# Fitting a minibinder to a DNA methyltransferase

An arginine, flanked by a lysine and a second arginine, marks a positively charged loop on our target, an adenine-specific, site-specific DNA methyltransferase. Both helices of a 65-residue minibinder start out touching it. All structures and binding outcomes here are computed, and none is measured.

Target sequence: MAMANLPHFIQYQGSKRNLAKHILQLFPKKFSRLVEPFAGTAAISVATSASQITQSFWLNDLNKPLIELLELSIERPDEIADFYLKLWNEQHTNSVAHYFEVRSKFNETNDPRLFLYLLARCVKGSVRYNSEGLFNQSPDKRRKGTRPETMRKNIAGVSSLLKGKCKFTSLDYREVLEQVQEGDFIYMDPPYQGVCGNRDSRYLSGINFDDFVLALERLNRKVAAFAISYDGKLGNKAFGKVLPERLNLKRIEIEVGRSSQSTLLGKEETTIESLYLSPSLSTSLTNTEICDFKYIGKKPKQLTLLEKHGEFAAATR

Starting binder: NIKKLEKKFEKFINKYQDASLEFIEKVEGNLSEDEREELIDYFSDIEIFMYDKFEEFLKELEKLQ

Predicted complex (target, then binder):
Amino acid sequence: MAMANLPHFIQYQGSKRNLAKHILQLFPKKFSRLVEPFAGTAAISVATSASQITQSFWLNDLNKPLIELLELSIERPDEIADFYLKLWNEQHTNSVAHYFEVRSKFNETNDPRLFLYLLARCVKGSVRYNSEGLFNQSPDKRRKGTRPETMRKNIAGVSSLLKGKCKFTSLDYREVLEQVQEGDFIYMDPPYQGVCGNRDSRYLSGINFDDFVLALERLNRKVAAFAISYDGKLGNKAFGKVLPERLNLKRIEIEVGRSSQSTLLGKEETTIESLYLSPSLSTSLTNTEICDFKYIGKKPKQLTLLEKHGEFAAATR
Amino acid sequence: NIKKLEKKFEKFINKYQDASLEFIEKVEGNLSEDEREELIDYFSDIEIFMYDKFEEFLKELEKLQ
Repeated sequence: MAMANLPHFIQYQGSKRNLAKHILQLFPKKFSRLVEPFAGTAAISVATSASQITQSFWLNDLNKPLIELLELSIERPDEIADFYLKLWNEQHTNSVAHYFEVRSKFNETNDPRLFLYLLARCVKGSVRYNSEGLFNQSPDKRRKGTRPETMRKNIAGVSSLLKGKCKFTSLDYREVLEQVQEGDFIYMDPPYQGVCGNRDSRYLSGINFDDFVLALERLNRKVAAFAISYDGKLGNKAFGKVLPERLNLKRIEIEVGRSSQSTLLGKEETTIESLYLSPSLSTSLTNTEICDFKYIGKKPKQLTLLEKHGEFAAATR
Repeated sequence: NIKKLEKKFEKFINKYQDASLEFIEKVEGNLSEDEREELIDYFSDIEIFMYDKFEEFLKELEKLQ
């Protein structure tokens, strides 16, 4: 198993893609099935399959077009890659007008194939909805979206890791948690209060905090093994509520590196994300494993370019 | 009136994109492919920052209501 770059085909703001390999170091070494009640882009499941920890997955997300896109891409990779090729080629005469036509059709149909194109064309996969609940992100006019041959390669990469191994649902997370079985490991990355997956995703409103705490209490009574990515910080500014101590979860802070905002403003502030471990999981890990894990951040690429050109400009002055 | 403010912000973002694209086109002959992509990412990050600040502004306006 290579620890190299894992495949991905969805550019989606808030994805755990860059963290997945590191978060997996805190997972149980053996379990029968990975359950993601808030699957998102399924980055954790992709990483788990690539590491050969399990070959059975349950991917759930209340965002139905998103989970349908995952299912289609994983189970019928050539079909969706061919559709993307057609859409991408049709933009050539007027890519902006084409984007808005596709967006209008998506808002009418919720077709996941159209959603893939929109995600590839919008600014950094930044999902945004207007006050009427419609997908409302504009295209990035500076780019034409992932090239079709690259998209096909990326979809095939994800498909090769997950095809035939997944159950897909679009249920309330509580229904998923009621159905978990012995041998399941549960990873949860829920939207937190006031920010649905990210500051840009208000349509997928957060979950009720008290309901979520109750669900976690039920999981603890089952002695379930689970991990949760929930609250965080940018510098001293907190986002999300800290989970109650009565849940007896082990909270670990992960320093993710400089945020895009901190890089843009020339600040050294970093994003910190919190990972909560169920009691059964935390007792199976050594303190050394937990302590060695606390920092995993890297500089963003745009910081590297800006530093290179900024240093050059300063040197010639 | 939130709808009006959202429309004005969308027009502002559109003008920002046009300006940033014009700048990129003027300088891209001096950039490697990787440098061009990083420049685009820089402008995209500014755009996301502006969206975030606009949303914060709207939340402050709701408090005054």

That arginine is the target's Arg142. Each variant modifies the current lead, meaning the best design so far. Substituted residues always belong to the binder, and the partners they touch belong to the target.

## 1. Positions 48 and 56

Q: What happens with Ile48 to Tyr and Glu56 to Asp?

A: On the second helix, Ile48 rests against the target's Val123, and Glu56 forms a salt bridge with Lys237. Predicted affinity falls. Asp56 keeps the bridge, but Tyr48 only grazes Gly125 and Ser126, so lost packing is the likelier cause.

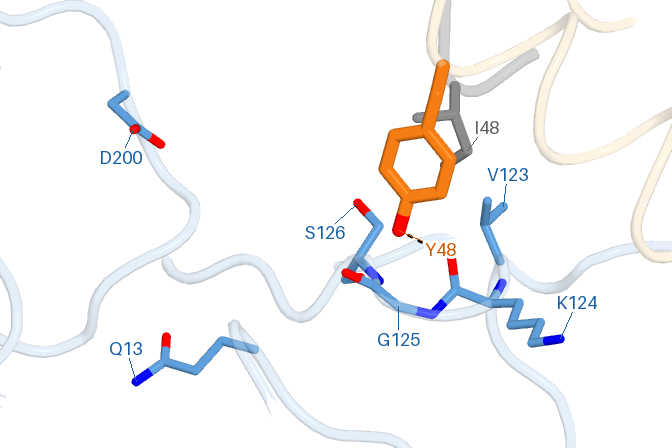
Ile48 to Tyr near Val123, Gly125 and Ser126, with the old side chain gray, the new one orange and target residues blue. Dashes in these pictures mark polar contacts in a single prediction; the discussion ignores those that don't recur across predictions.

## 2. Positions 44 and 62

Q: How about Ser44 to Tyr with Glu62 to Lys?

A: Ser44, midway along the second helix, touches Lys124 and hydrogen-bonds to Asp140 and Arg142, while Glu62 has no regular partner. The modelled interface deteriorates sharply. The binder cannot be placed reliably, so contacts cannot tell us which substitution is responsible.

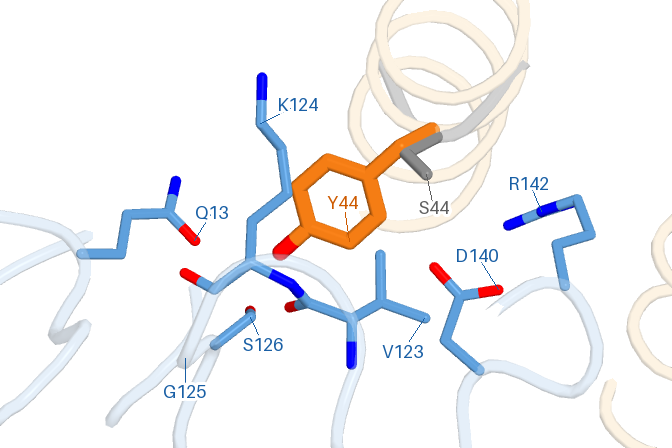
Ser44 to Tyr, overlaid on the earlier pose, near target Lys124, Asp140 and Arg142.

## 3. Positions 37 and 44

Q: What do Glu37 to Met and Ser44 to His do?

A: Glu37 holds Arg143 through a salt bridge and a backbone hydrogen bond, and Ser44 bonds to the same target loop. Predicted affinity falls steeply, and no dependable pose emerges. Losing the charge pair may contribute, though the two effects cannot be separated.

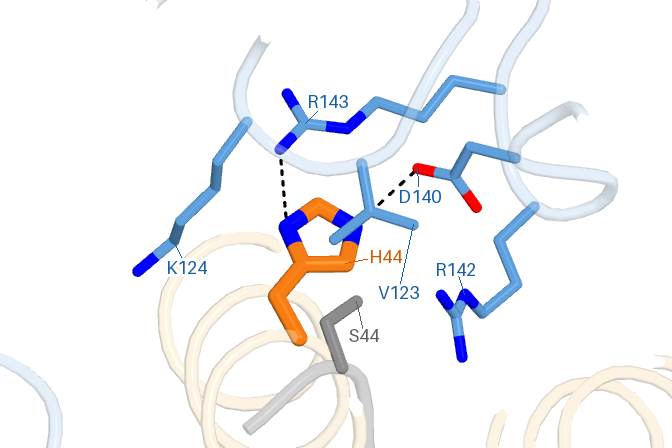
Ser44 to His among target Lys124, Asp140, Arg142 and Arg143.

## 4. Positions 44 and 55

Q: What if Ser44 to Tyr comes with Glu55 to Asp?

A: Ser44 sits between Lys124, Asp140 and Arg142, while Glu55 merely brushes Arg128, Arg199 and Asp200. The modelled interface improves, and this variant becomes the current lead.

Tyr44 lies against Val123, Lys124 and Asp140, hydrogen-bonding to Asp140 and the Lys141 backbone. Asp55 gains a salt bridge with Arg128. Either could explain the gain. Since Tyr44 also appears in variant 2, its companion substitution evidently matters.

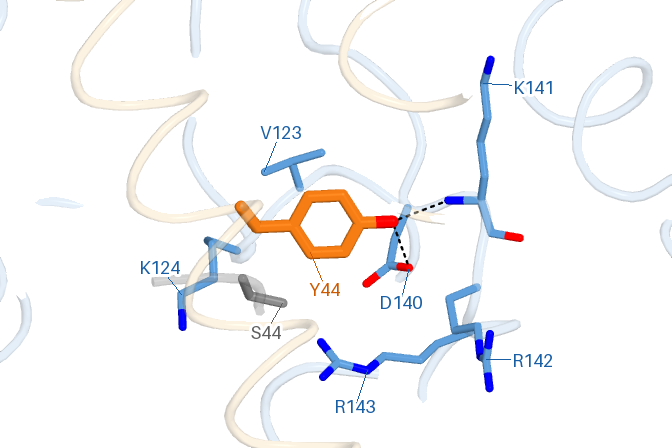
Ser44 to Tyr beside target Val123, Lys124, Asp140 and Lys141.

## 5. Positions 13 and 47

Q: Where do Ile13 to Leu and Glu47 to Phe take the design?

A: Ile13, on the first helix, skims Ser138. Glu47 hydrogen-bonds to that serine and touches Val123. There is a large fall in predicted affinity, with the binder's placement uncertain. Phenylalanine cannot supply that hydrogen bond, which is one possible reason.

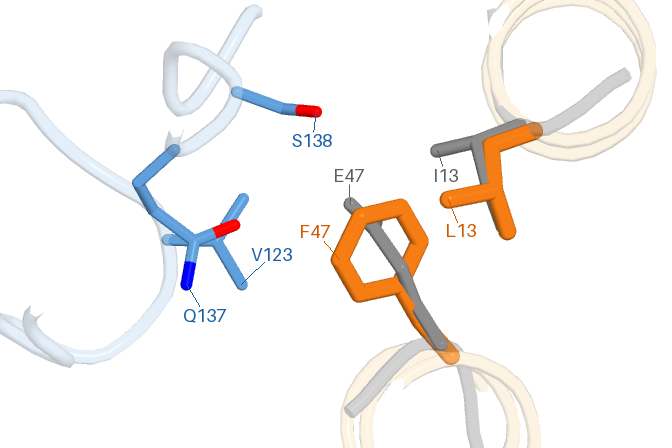
Glu47 to Phe and Ile13 to Leu, overlaid on the earlier pose, near target Val123, Gln137 and Ser138.

## 6. Positions 38 and 47

Q: What follows from Glu38 to Ala and Glu47 to Gln?

A: Glu38 lightly contacts Leu303 and Leu305, while Glu47 meets Val123 and Ser138. Predicted affinity rises, and both substitutions carry forward. Ala38 has no lasting partner and Gln47 only grazes Val123, Gln137 and Ser138, so the contacts do not explain the gain.

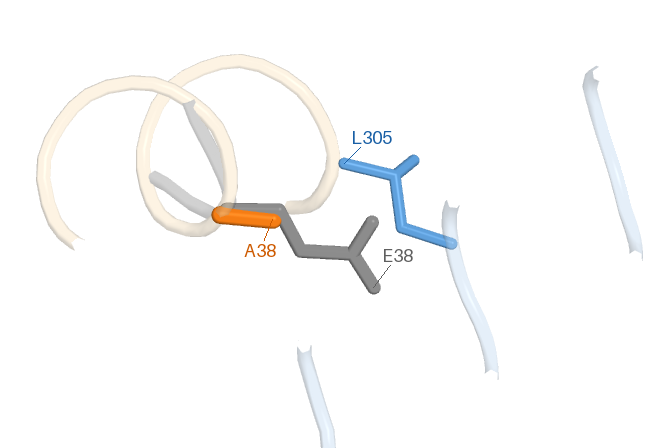
Glu38 to Ala near target Leu305, with the old binder overlaid on the new pose.

## 7. Positions 35 and 62

Q: How do Glu35 to Gln and Glu62 to Lys fare?

A: Both glutamates are peripheral, just reaching Leu305 and Asn198 respectively. The modelled interface deteriorates. Gln35 has no stable contact, Lys62 brushes Ser131, and the binder shifts, loosening its hold on the target's Arg143. A less negative binder may suit this basic site less well.

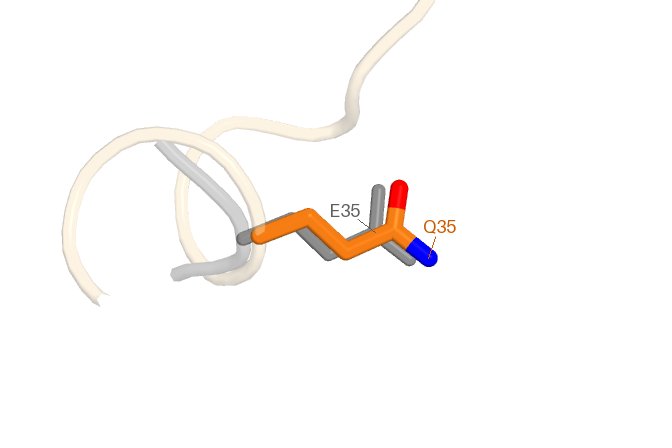
Glu35 to Gln, with the old binder overlaid on the new pose and no target residue close enough to draw.

## 8. Positions 36 and 42

Q: What about Arg36 to Trp with Tyr42 to Phe?

A: Arg36 sits near the similarly charged Arg142, and Tyr42 leans on Leu264 and Gln302. Predicted affinity falls a long way. No trustworthy pose remains to show why, but removing an apparent repulsion is clearly no guarantee of progress.

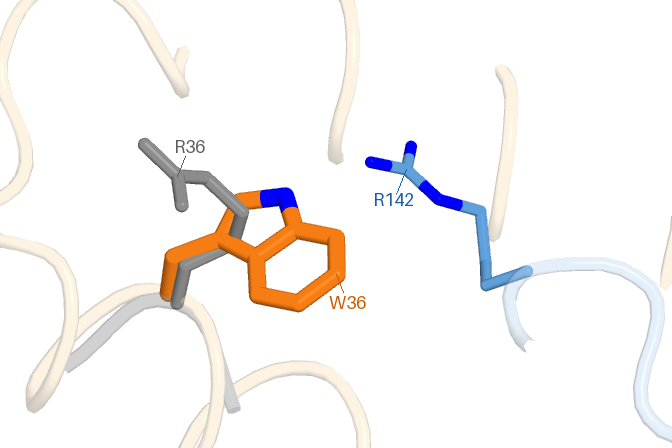
Arg36 to Trp, overlaid on the earlier pose, beside target Arg142.

## 9. Positions 44 and 51

Q: What comes of Tyr44 to Asp and Tyr51 to Asn?

A: Tyr44 spans the target loops carrying Val123 and Asp140, while Tyr51 lies against Arg128. The modelled interface deteriorates. Asn51 still touches Arg128, and Asp44 forms salt bridges with Arg142 and Arg143, but it also approaches the negative Asp140. That repulsion and the loss of tyrosine's hydrogen bonds may outweigh the new bridges.

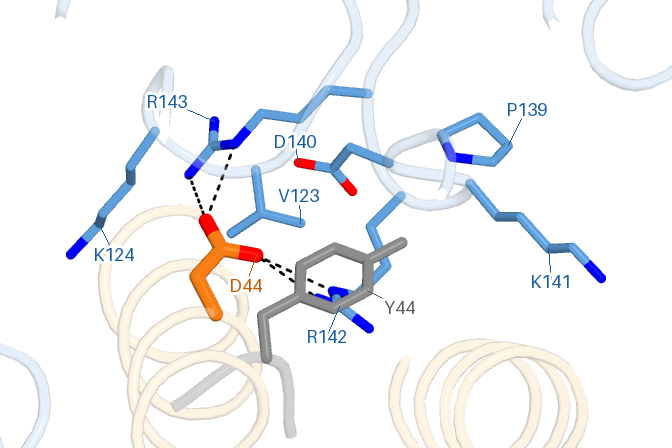
Tyr44 to Asp among target Lys124, Asp140, Arg142 and Arg143.

## 10. Positions 35 and 42

Q: What if Glu35 to Asp accompanies Tyr42 to Phe?

A: Glu35 skims Leu305, and Tyr42 contacts Leu264 and Gln302. Predicted affinity is essentially unchanged, so the current lead stays. Asp35 just reaches His309, and Phe42 keeps the Leu264 contact. The hydroxyl therefore looks dispensable, which casts suspicion on Trp36 in variant 8.

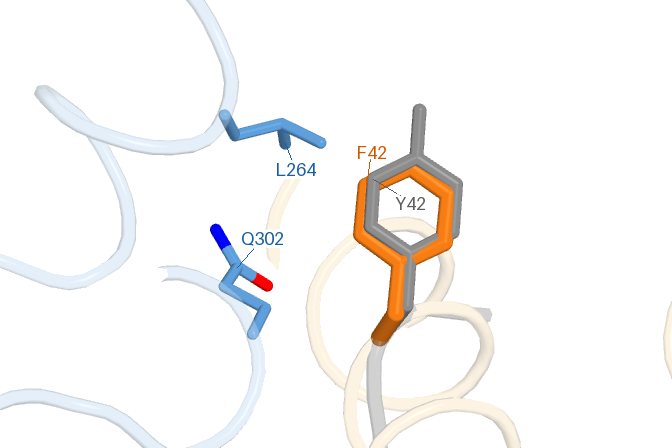
Tyr42 to Phe beside target Leu264 and Gln302.

## 11. Positions 23 and 24

Q: How does the design respond to Phe23 to Asn and Ile24 to Asp?

A: On the first helix, Phe23 has no consistent target partner and Ile24 grazes Arg142. Predicted affinity falls. Asp24 gains a salt bridge with Arg142, but the binder's Glu28 loses its own. Removing two hydrophobic side chains may also weaken packing between the helices.

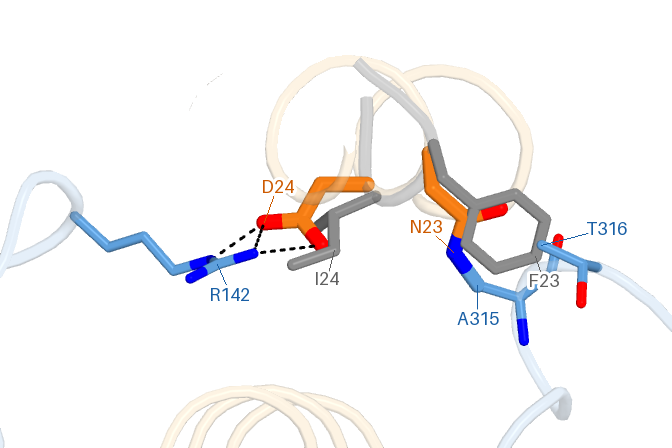
Ile24 to Asp and Phe23 to Asn, with target Arg142, Ala315 and Thr316.

## 12. Positions 18 and 21

Q: What is the effect of Asp18 to Tyr and Leu21 to Asp?

A: Asp18 pairs with the charge of Lys141, and Leu21 rests against Arg142. The modelled interface deteriorates severely, leaving no credible pose. Giving up two neighbouring holds on the basic loop is a plausible cause.

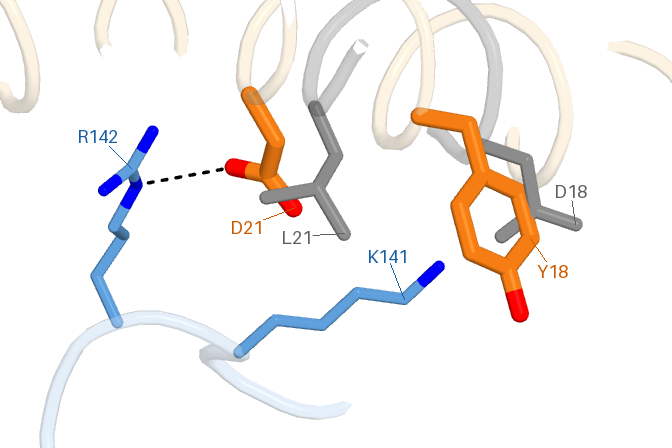
Leu21 to Asp and Asp18 to Tyr beside target Lys141 and Arg142.

## 13. Positions 25 and 48

Q: What happens with Glu25 to Asp and Ile48 to Gln?

A: Glu25 hardly reaches Arg142, while Ile48 sits against Val123 and Lys124. Predicted affinity rises, making this the current lead. Asp25 forms a salt bridge with Arg142 in place of the binder's Glu28, and Gln48 hydrogen-bonds to Arg128 and Gln137.

Nearby, the binder's Gln47 bonds to Ser138 and its Asp52 pairs with Arg128. This polar network probably helps, although neither substitution is tested alone.

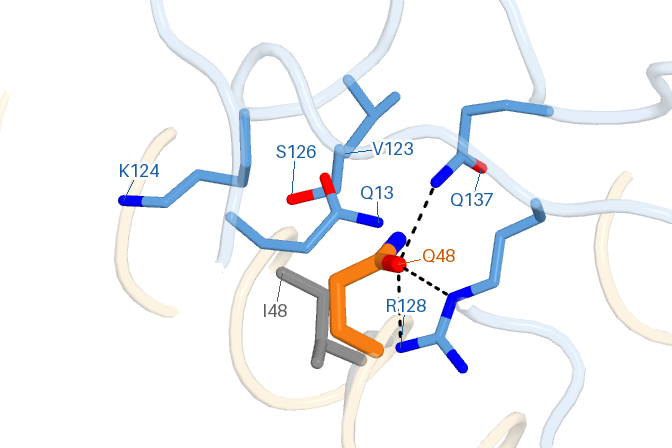
Ile48 to Gln among target Val123, Lys124, Arg128 and Gln137.

## 14. Positions 44 and 46

Q: How about Tyr44 to Gly with Ile46 to Met?

A: Tyr44 touches Val123 and Lys124 and bonds to Asp140 and Lys141, while Ile46 meets Leu264. The modelled interface deteriorates greatly. Gly44 makes only glancing contacts, and Met46 scarcely reaches Leu264. Lost packing at both positions is the likely explanation.

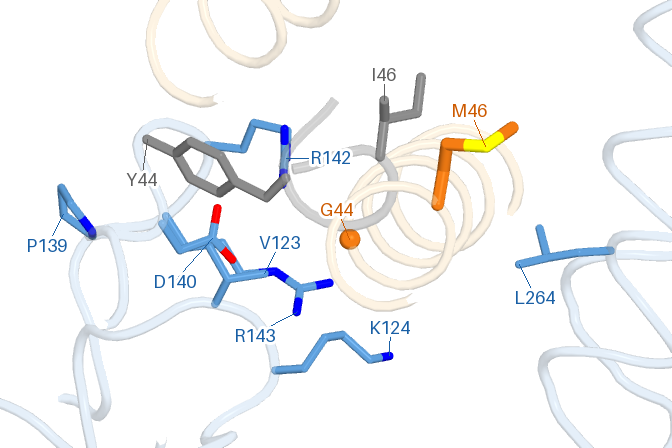
Tyr44 to Gly and Ile46 to Met, with target Val123, Lys124, Asp140 and Leu264.

## 15. Positions 6 and 59

Q: What do Glu6 to Phe and Lys59 to Phe bring?

A: Glu6, early in the first helix, nestles against Asn130 and hydrogen-bonds to the side chain and backbone of Ser131. Lys59 brushes Val195 and Arg199. Predicted affinity falls sharply. Phe6 now meets Asn136, Phe59 grazes Gly197, and the binder's Lys3 loses its salt bridge with Glu132. The rings seem a poor exchange for those polar contacts.

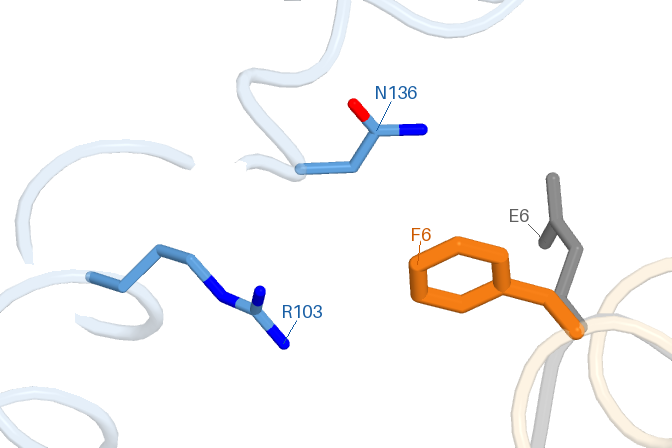
Glu6 to Phe near target Arg103 and Asn136, with the old binder overlaid on the new pose.

## 16. Positions 17 and 44

Q: What results from Gln17 to Asp and Tyr44 to Gly?

A: Gln17 hydrogen-bonds to the Pro139 backbone and touches Lys141, while Tyr44 links that loop to Val123 and Lys124. The modelled interface deteriorates badly. Asp17 keeps only the Lys141 contact, and Gly44 just skims Val123 and Lys124. Two large losses sharing Gly44 point toward the missing ring, without isolating it.

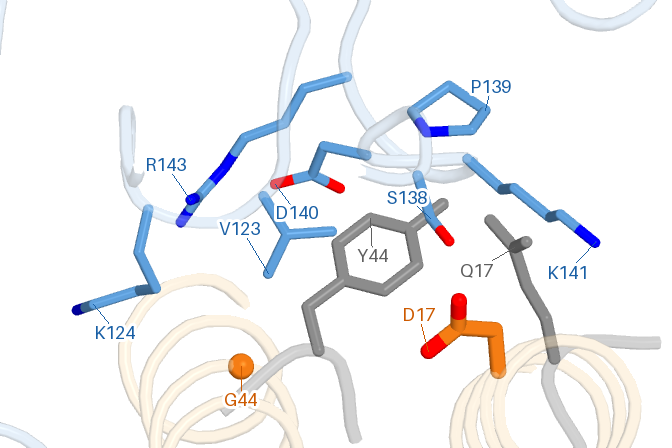
Tyr44 to Gly and Gln17 to Asp near target Val123, Lys124, Pro139 and Lys141.

## 17. Positions 6 and 52

Q: How do Glu6 to Asp and Asp52 to Asn fare?

A: Glu6 engages Asn130 and Ser131, and Asp52 forms a salt bridge with Arg128. Predicted affinity falls steeply, and the pose becomes unreliable. The shorter Asp6 may not reach Ser131, and neutral Asn52 cannot form a salt bridge, so either could be responsible.

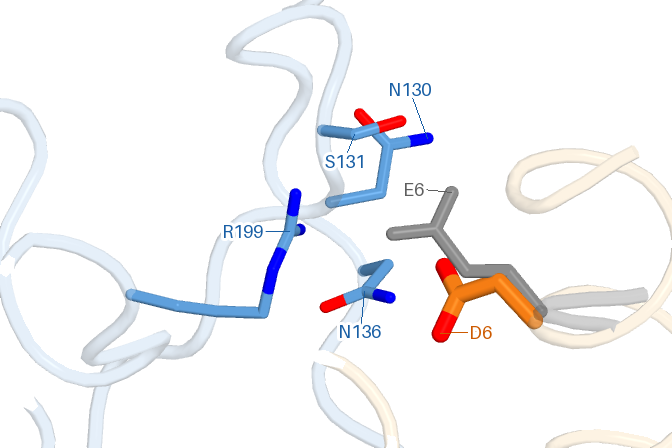
Glu6 to Asp, overlaid on the earlier pose, near target Asn130, Ser131 and Asn136.

## What this target wants

The best design overall is variant 13: NIKKLEKKFEKFINKYQDASLEFIDKVEGNLSEDEREALIDYFYDIQQFMYDKFDEFLKELEKLQ

It carries Glu25 to Asp, Glu38 to Ala, Ser44 to Tyr, Glu47 to Gln, Ile48 to Gln and Glu55 to Asp. Its predicted affinity is far above the starting binder's, and its interface is modelled with confidence.

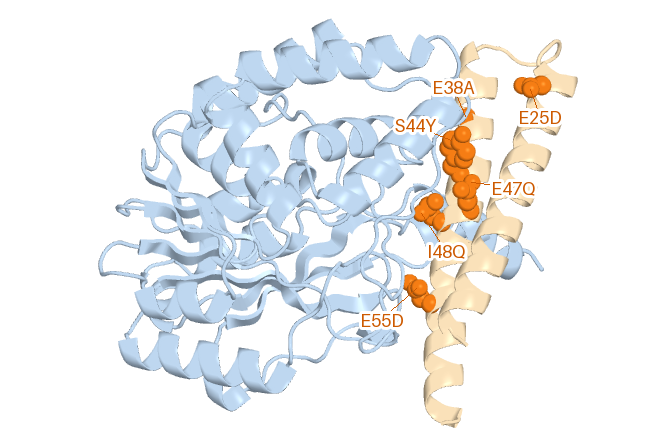
The final complex, with the target pale blue, the binder pale orange and side chains that differ from the start as orange spheres.

The predictions favor acidic binder residues around the target's basic loop: Asp18 for Lys141, Asp25 for Arg142, and Glu37 and Asp41 for Arg143. The binder's Leu21 and Ile40 add nonpolar packing against Arg142. At the centre, tyrosine is the preferred residue among those tried at position 44, offering both a broad ring and hydrogen bonds.

They also favor glutamines at binder positions 47 and 48, facing Ser138, Gln137 and Arg128, with aspartates at 52 and 55 to pair with that arginine. On the first helix, Glu6 and Gln17 supply long polar side chains for Ser131 and the Pro139 backbone. The target's Leu264 takes hydrophobic partners at positions 42, 46 and 49.

The predictions discourage glycine or aspartate at binder position 44, aromatic rings at 6, 36, 47 or 48, and trading the first helix's hydrophobic residues for polar ones. Both variants with Lys62 also lose ground. Because every substitution comes in a pair, these preferences are inferences, and a new salt bridge is best judged alongside the contacts it displaces.